Biochemist: The target is a lipid/polyisoprenoid-binding YceI-like domain-containing protein from Cytophagales.

Target sequence: MVTTQTINTTDSLANFQIKMLSFKKVNGTIGGMQGQINFDPQNLEASSFDVSVALATINTEVAKRDEHLQQADFFDAANHPRISFKSTKITVLGSNYQAIGKLTVRGIAKEVTIPFKCANNRFEGTLELNRADFKVGKVPGFIVGKKVAVTISCIVE

Starting minibinder: DIVKILFKKIFKQLGKLKKLLDAGDPGLEKDIKKVSRKILSLSQKAEKLVKKKKRKGMFGDIVFGMSLDDQIFALQVIKEVMKELINR

Structural biologist: Every structure we discuss, and every gain, loss or lack of change, is computed rather than measured.

Biochemist: What does Lys18→Trp do in the binder's first helix?

Structural biologist: It comes out far ahead in the prediction and becomes the working design. Lysine had no stable contact, whereas tryptophan hydrogen-bonds to the target's Leu21 backbone and lies against its Phe142, probably covering exposed hydrophobic surface.

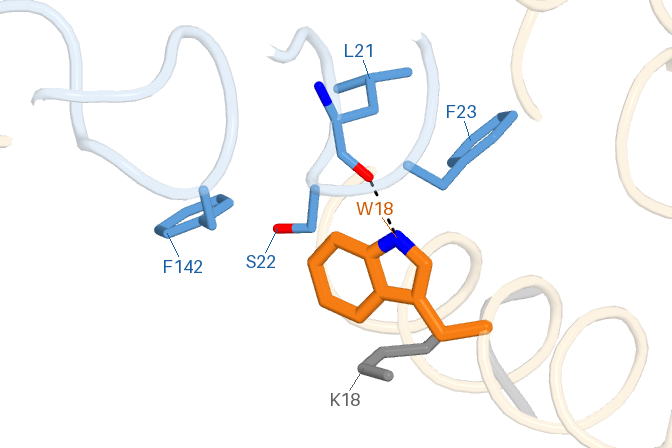
Lys18→Trp, with the old side chain gray, the new one orange, and target residues including Leu21 and Phe142 blue. These views use one predicted model apiece and draw its polar contacts as dashes; the text goes by what most predictions agree on, which may be fewer bonds.

Biochemist: And Gly65→Trp/Phe73→Trp, in the binder's loop and third helix?

Structural biologist: That candidate falls far behind. Position 65 only grazes target Lys138 either way. Trp73 keeps phenylalanine's contacts with target Arg65, His68 and Phe74 and adds Val139, so the contacts don't explain the drop.

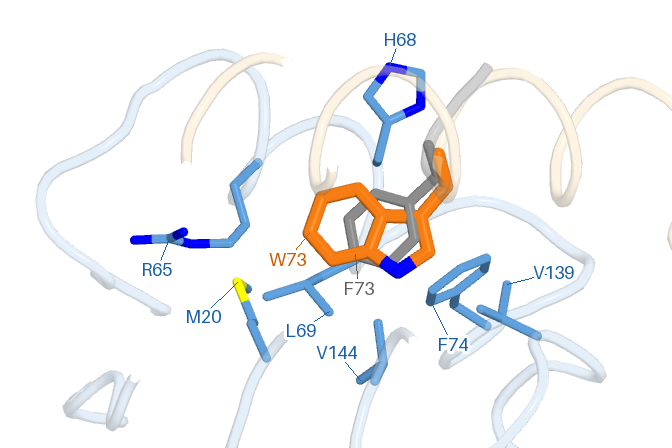
Phe73→Trp among target Arg65, His68, Phe74 and Val139.

Biochemist: What about Leu14→Ala/Val77→Leu?

Structural biologist: It is predicted to be strongly deleterious. In helix 1, position 14 trades target Leu21 for Phe142. In helix 3, position 77 keeps target Met20 but leaves Ile143 and Val144 for Arg65. Either change in hydrophobic packing could be responsible.

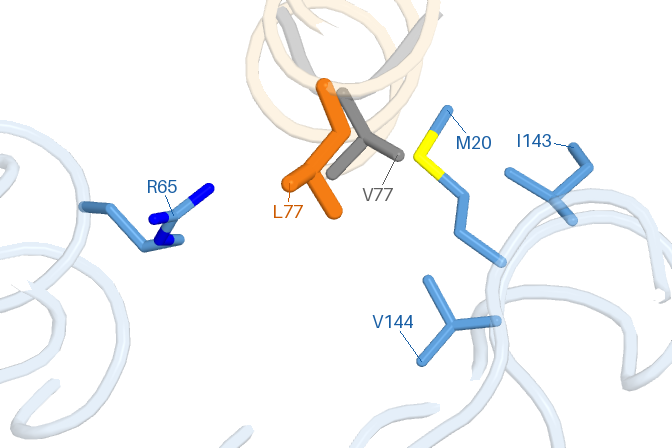
Val77→Leu with target Met20, Arg65, Ile143 and Val144.

Biochemist: How does Phe11→Asp fare, in helix 1?

Structural biologist: It is predicted to bind much more weakly. The ring rested on target Phe142 and Ile143, while aspartate hardly reaches Phe142. A short, charged group seems ill suited to that greasy patch.

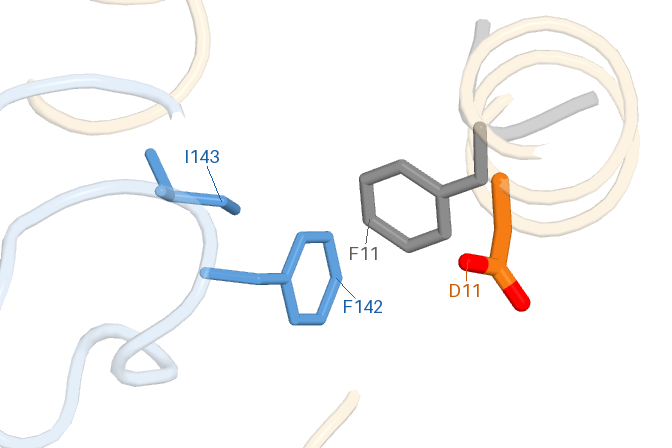
Phe11→Asp beside target Phe142 and Ile143.

Biochemist: And Val77→Tyr?

Structural biologist: It underperforms badly in silico. Tyrosine hydrogen-bonds to target Arg65 but, like leucine, loses Ile143 and Val144. Larger side chains apparently cannot settle where valine does.

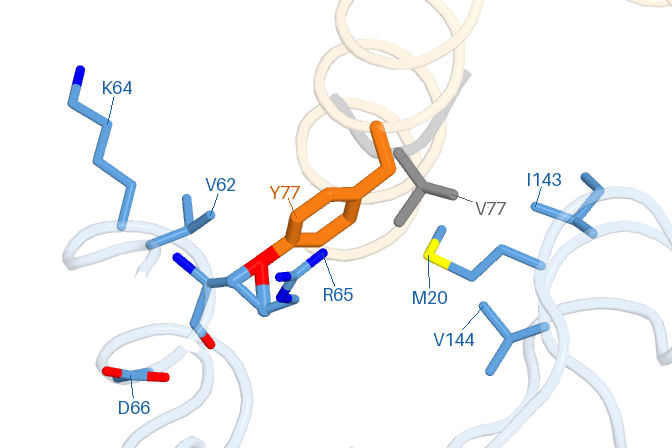
Val77→Tyr with target Met20, Arg65, Ile143 and Val144.

Biochemist: What happens with Asp69→Ser/Met82→Arg, both in helix 3?

Structural biologist: The pair lands far behind in the prediction. Serine removes a negative charge near target Asp73 but makes only glancing contacts. Met82 skimmed target Leu21, and arginine leans on Phe23. Placing a charge by that hydrophobic patch may be costly, though neither mutation is isolated.

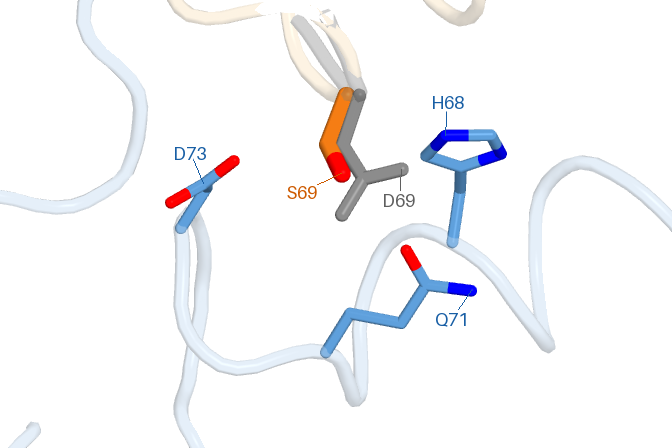
Asp69→Ser near target His68, Gln71 and Asp73.

Biochemist: And Leu14→Phe/Phe73→Ile?

Structural biologist: Predicted binding is much weaker. Leu14 touched target Leu21, and Phe73 sat against target Arg65, His68 and Phe74. This candidate cannot be placed reliably on the target, so there are no new contacts to interpret.

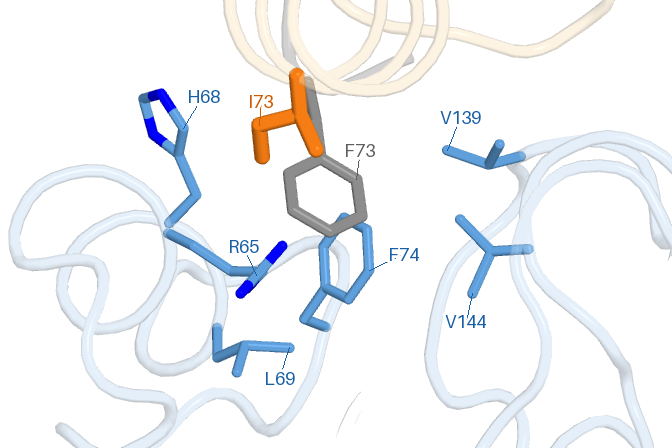
Phe73→Ile with target Arg65, His68 and Phe74.

Biochemist: What about Asp69→Asn/Gln76→Met?

Structural biologist: It comes out ahead, and both mutations join the working design. Asparagine replaces a likely repulsion from target Asp73 with a hydrogen bond. Further along helix 3, position 76 exchanges a hydrogen bond to target His68 for packing against Lys64, Arg65 and His68. Either or both may help.

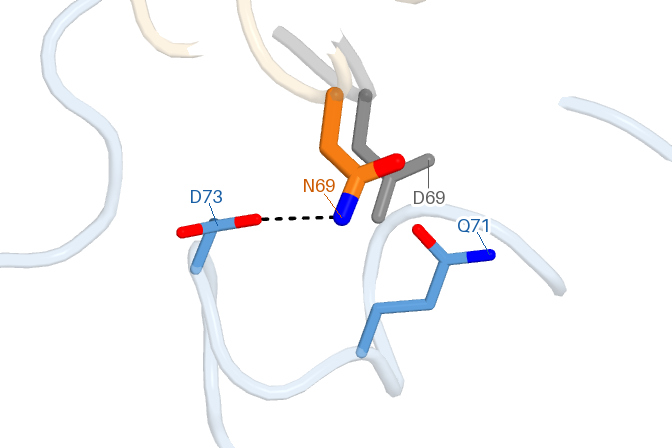
Asp69→Asn near target Gln71 and Asp73.

Biochemist: How does Phe11→Tyr/Val77→Tyr do?

Structural biologist: It underperforms by a wide margin in silico. Tyr11 preserves the contacts with target Phe142 and Ile143, while Tyr77 again abandons target Ile143 and Val144 for Arg65. Its earlier result alone makes Tyr77 the likelier cause.

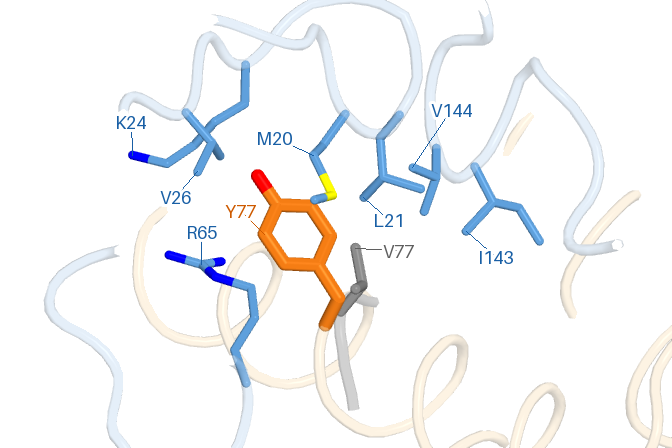
Val77→Tyr among target Met20, Arg65, Ile143 and Val144.

Biochemist: And Leu21→Tyr/Val81→Ile, in the binder's first and third helices?

Structural biologist: That is predicted to be deleterious. Both keep their target partners: Phe23 for position 21, and Met20, Leu21, Phe23 and Lys24 for position 81. However, binder Val77 loses target Ile143, and binder Glu80 its salt bridge to target Arg65. The added bulk may shift helix 3.

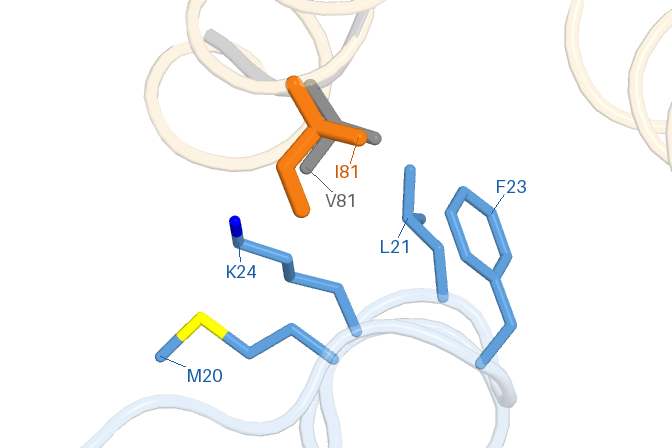
Val81→Ile against target Met20, Leu21, Phe23 and Lys24.

Biochemist: What does Leu14→Trp do?

Structural biologist: It trails far behind in the prediction. Leucine touched target Leu21, and tryptophan adds Phe23 and Phe142. But binder Trp18 loses its backbone hydrogen bond and its hold on target Phe142, suggesting that the two tryptophans compete for space.

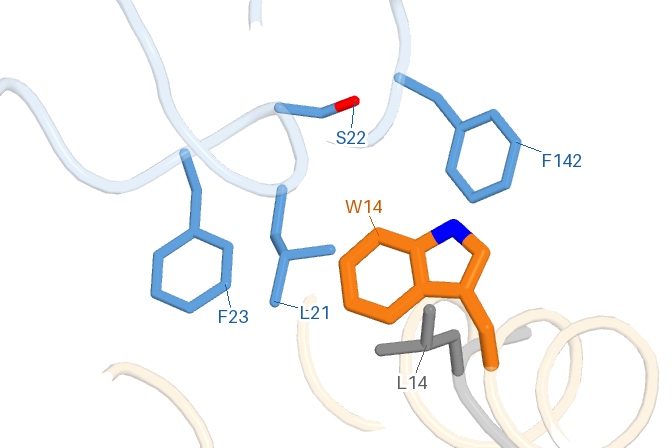
Leu14→Trp with target Leu21, Phe23 and Phe142.

Biochemist: And Asp61→Ser/Asp70→Glu?

Structural biologist: This candidate outperforms the working design in silico and replaces it. Loop position 61 has no lasting target contact either way. In helix 3, Glu70 keeps the hydrogen bond to the target's Lys138 backbone, adds a salt bridge to that lysine, and gains packing against target Asp73 and Phe74. Its reach plausibly helps despite the nearby like charge, though the mutations aren't separated.

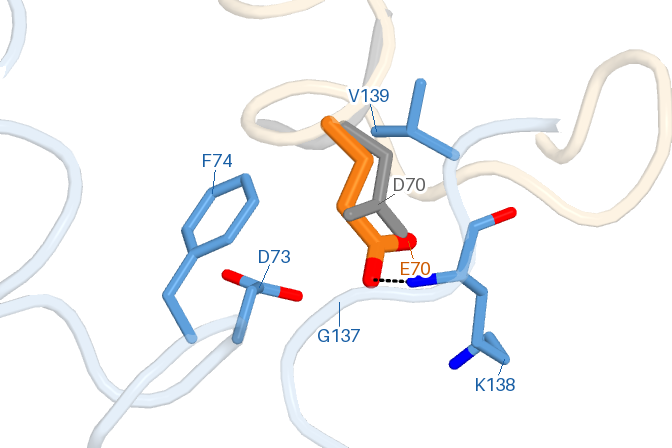
Asp70→Glu with target Asp73, Phe74, Lys138 and Val139.

Biochemist: What about Leu21→Glu/Glu84→Phe in the binder?

Structural biologist: It is predicted to bind more weakly. Position 21 still meets target Phe23, but Phe84, late in helix 3, gives up the salt bridge to target Lys24 and only brushes Phe23. Losing that charge pair is a plausible cost.

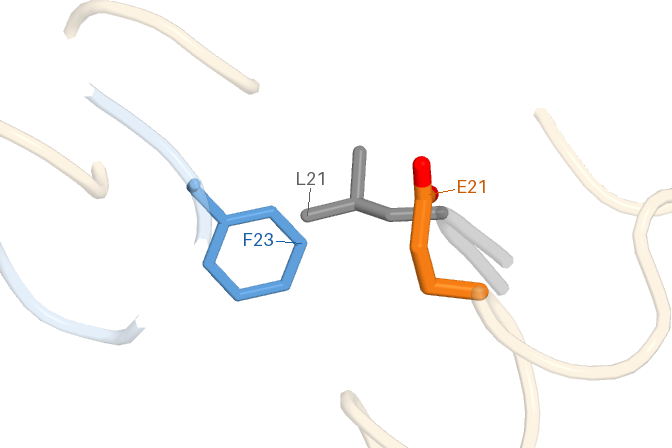
Binder Leu21→Glu beside target Phe23.

Biochemist: And Met66→Arg, in the loop?

Structural biologist: The predicted effect is strongly deleterious. Methionine covered target Val139 and Pro140. Arginine instead hydrogen-bonds to the backbone of target Lys138, which loses its salt bridge with binder Glu70. The new bond apparently cannot repay those losses.

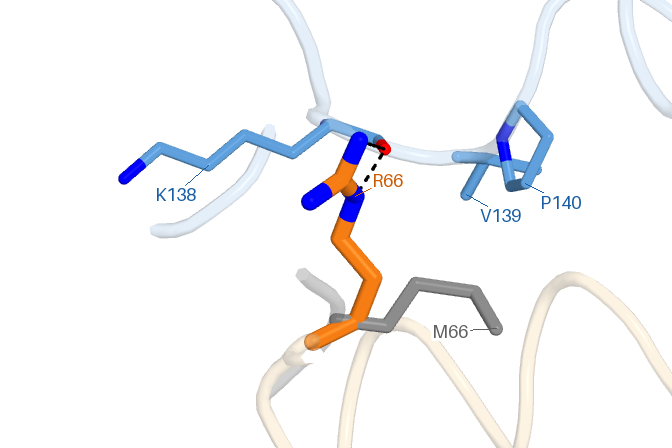
Met66→Arg with target Lys138, Val139 and Pro140.

Biochemist: How does Phe11→Gln/Ala74→Leu fare?

Structural biologist: It comes out far behind. Like aspartate, glutamine largely forfeits the packing against target Phe142 and Ile143. Leu74, in helix 3, adds target Val139 and Pro140 to alanine's Ile143 contact, but binder Asn69 loses its hydrogen bond to target Asp73. Both the missing ring and crowding could contribute.

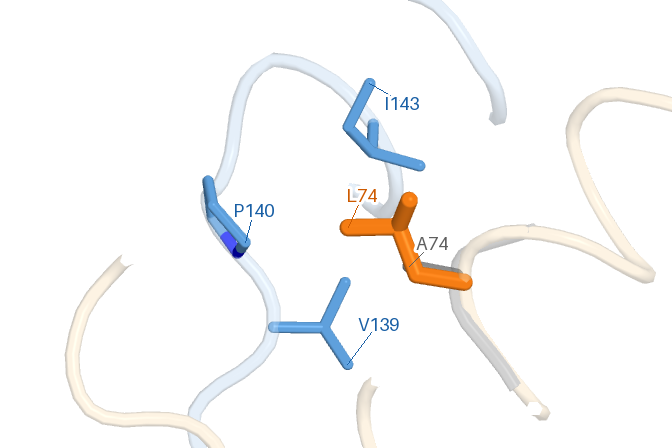
Ala74→Leu among target Val139, Pro140 and Ile143.

Biochemist: And Phe73→His/Ile78→Thr, in helix 3?

Structural biologist: It underperforms in silico. Histidine hydrogen-bonds to target His68 but loses Arg65, Leu69 and Val144, and threonine scarcely reaches isoleucine's partner, target Ile143. Binder Glu70 also loses its salt bridge. This face probably prefers hydrophobic side chains.

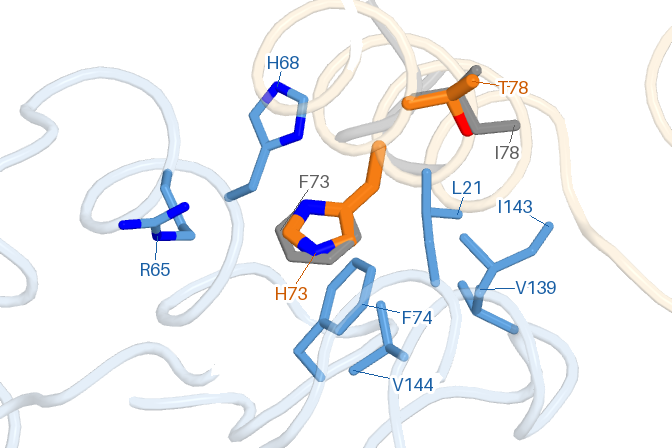
Phe73→His/Ile78→Thr with target His68, Phe74, Ile143 and Val144.

Biochemist: What happens with Trp18→His/Ala74→Tyr?

Structural biologist: Much weaker binding is predicted. Histidine keeps the backbone hydrogen bond to target Leu21 but lacks tryptophan's packing against that residue and Phe142. Tyr74 leaves target Ile143 for Val139 and Pro140, seemingly displacing binder Met66 from them.

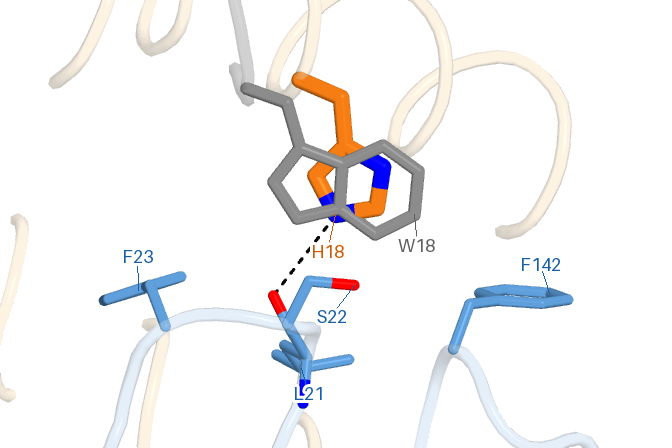
Trp18→His beside target Leu21 and Phe142.

Biochemist: And Glu70→Ile/Phe73→Met?

Structural biologist: The prediction puts it far behind. Isoleucine cannot supply glutamate's salt bridge to target Lys138, and the backbone hydrogen bond goes too. Methionine keeps target Arg65, His68 and Phe74 but misses Leu69 and Val144. Either set of losses could matter.

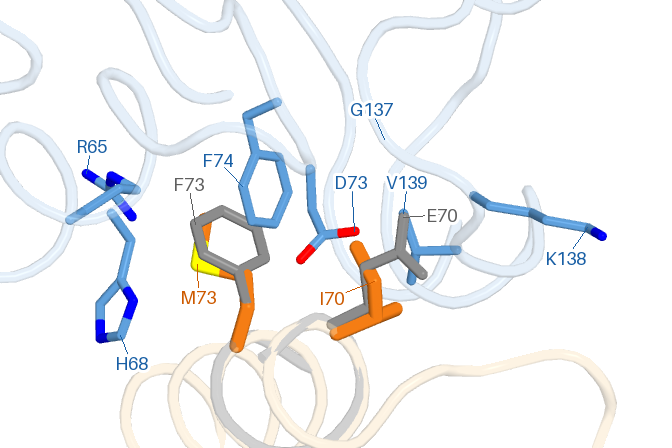
Glu70→Ile/Phe73→Met with target Arg65, His68, Phe74 and Lys138.

Biochemist: Which design is best overall?

Structural biologist: The one carrying Lys18→Trp/Asp61→Ser/Asp69→Asn/Asp70→Glu/Gln76→Met. It comes out far ahead of the start, with a confidently predicted interface.

Final sequence: DIVKILFKKIFKQLGKLWKLLDAGDPGLEKDIKKVSRKILSLSQKAEKLVKKKKRKGMFGSIVFGMSLNEQIFALMVIKEVMKELINR

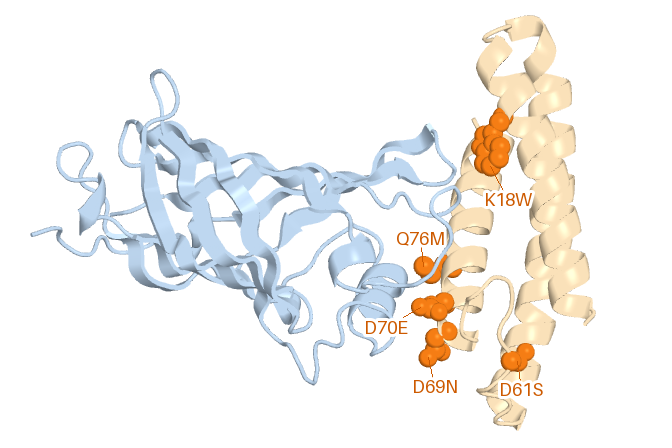
The final complex, with the target pale blue, the binder pale orange, and side chains that differ from the start as orange spheres.

Biochemist: So what does this target want from a binder?

Structural biologist: The predictions favor hydrophobic cover for the target's Leu21, Phe23, Phe142 and Ile143. Binder helix 1 provides it through Phe11, leucines at 14 and 21, and Trp18, which also bonds to the target backbone and is the only gain traced to a single mutation. In the binder's loop and third helix, they favor Met66, Phe73 and Ile78, with compact residues at 74, 77 and 81.

Around that core, the favored binder pairs neutral Asn69 with target Asp73, lays Met76 along target Lys64, Arg65 and His68, and offers glutamates at 70, 80 and 84 to target Lys138, Arg65 and Lys24, respectively. Many of these preferences rest on paired mutations, and Glu80 on contacts alone.

The predictions disfavor replacing the binder's hydrophobic residues at 11 or 66 with charged ones, and adding bulk at 14 or 77. An extra contact seldom seems to pay when it dislodges a well-placed neighbor.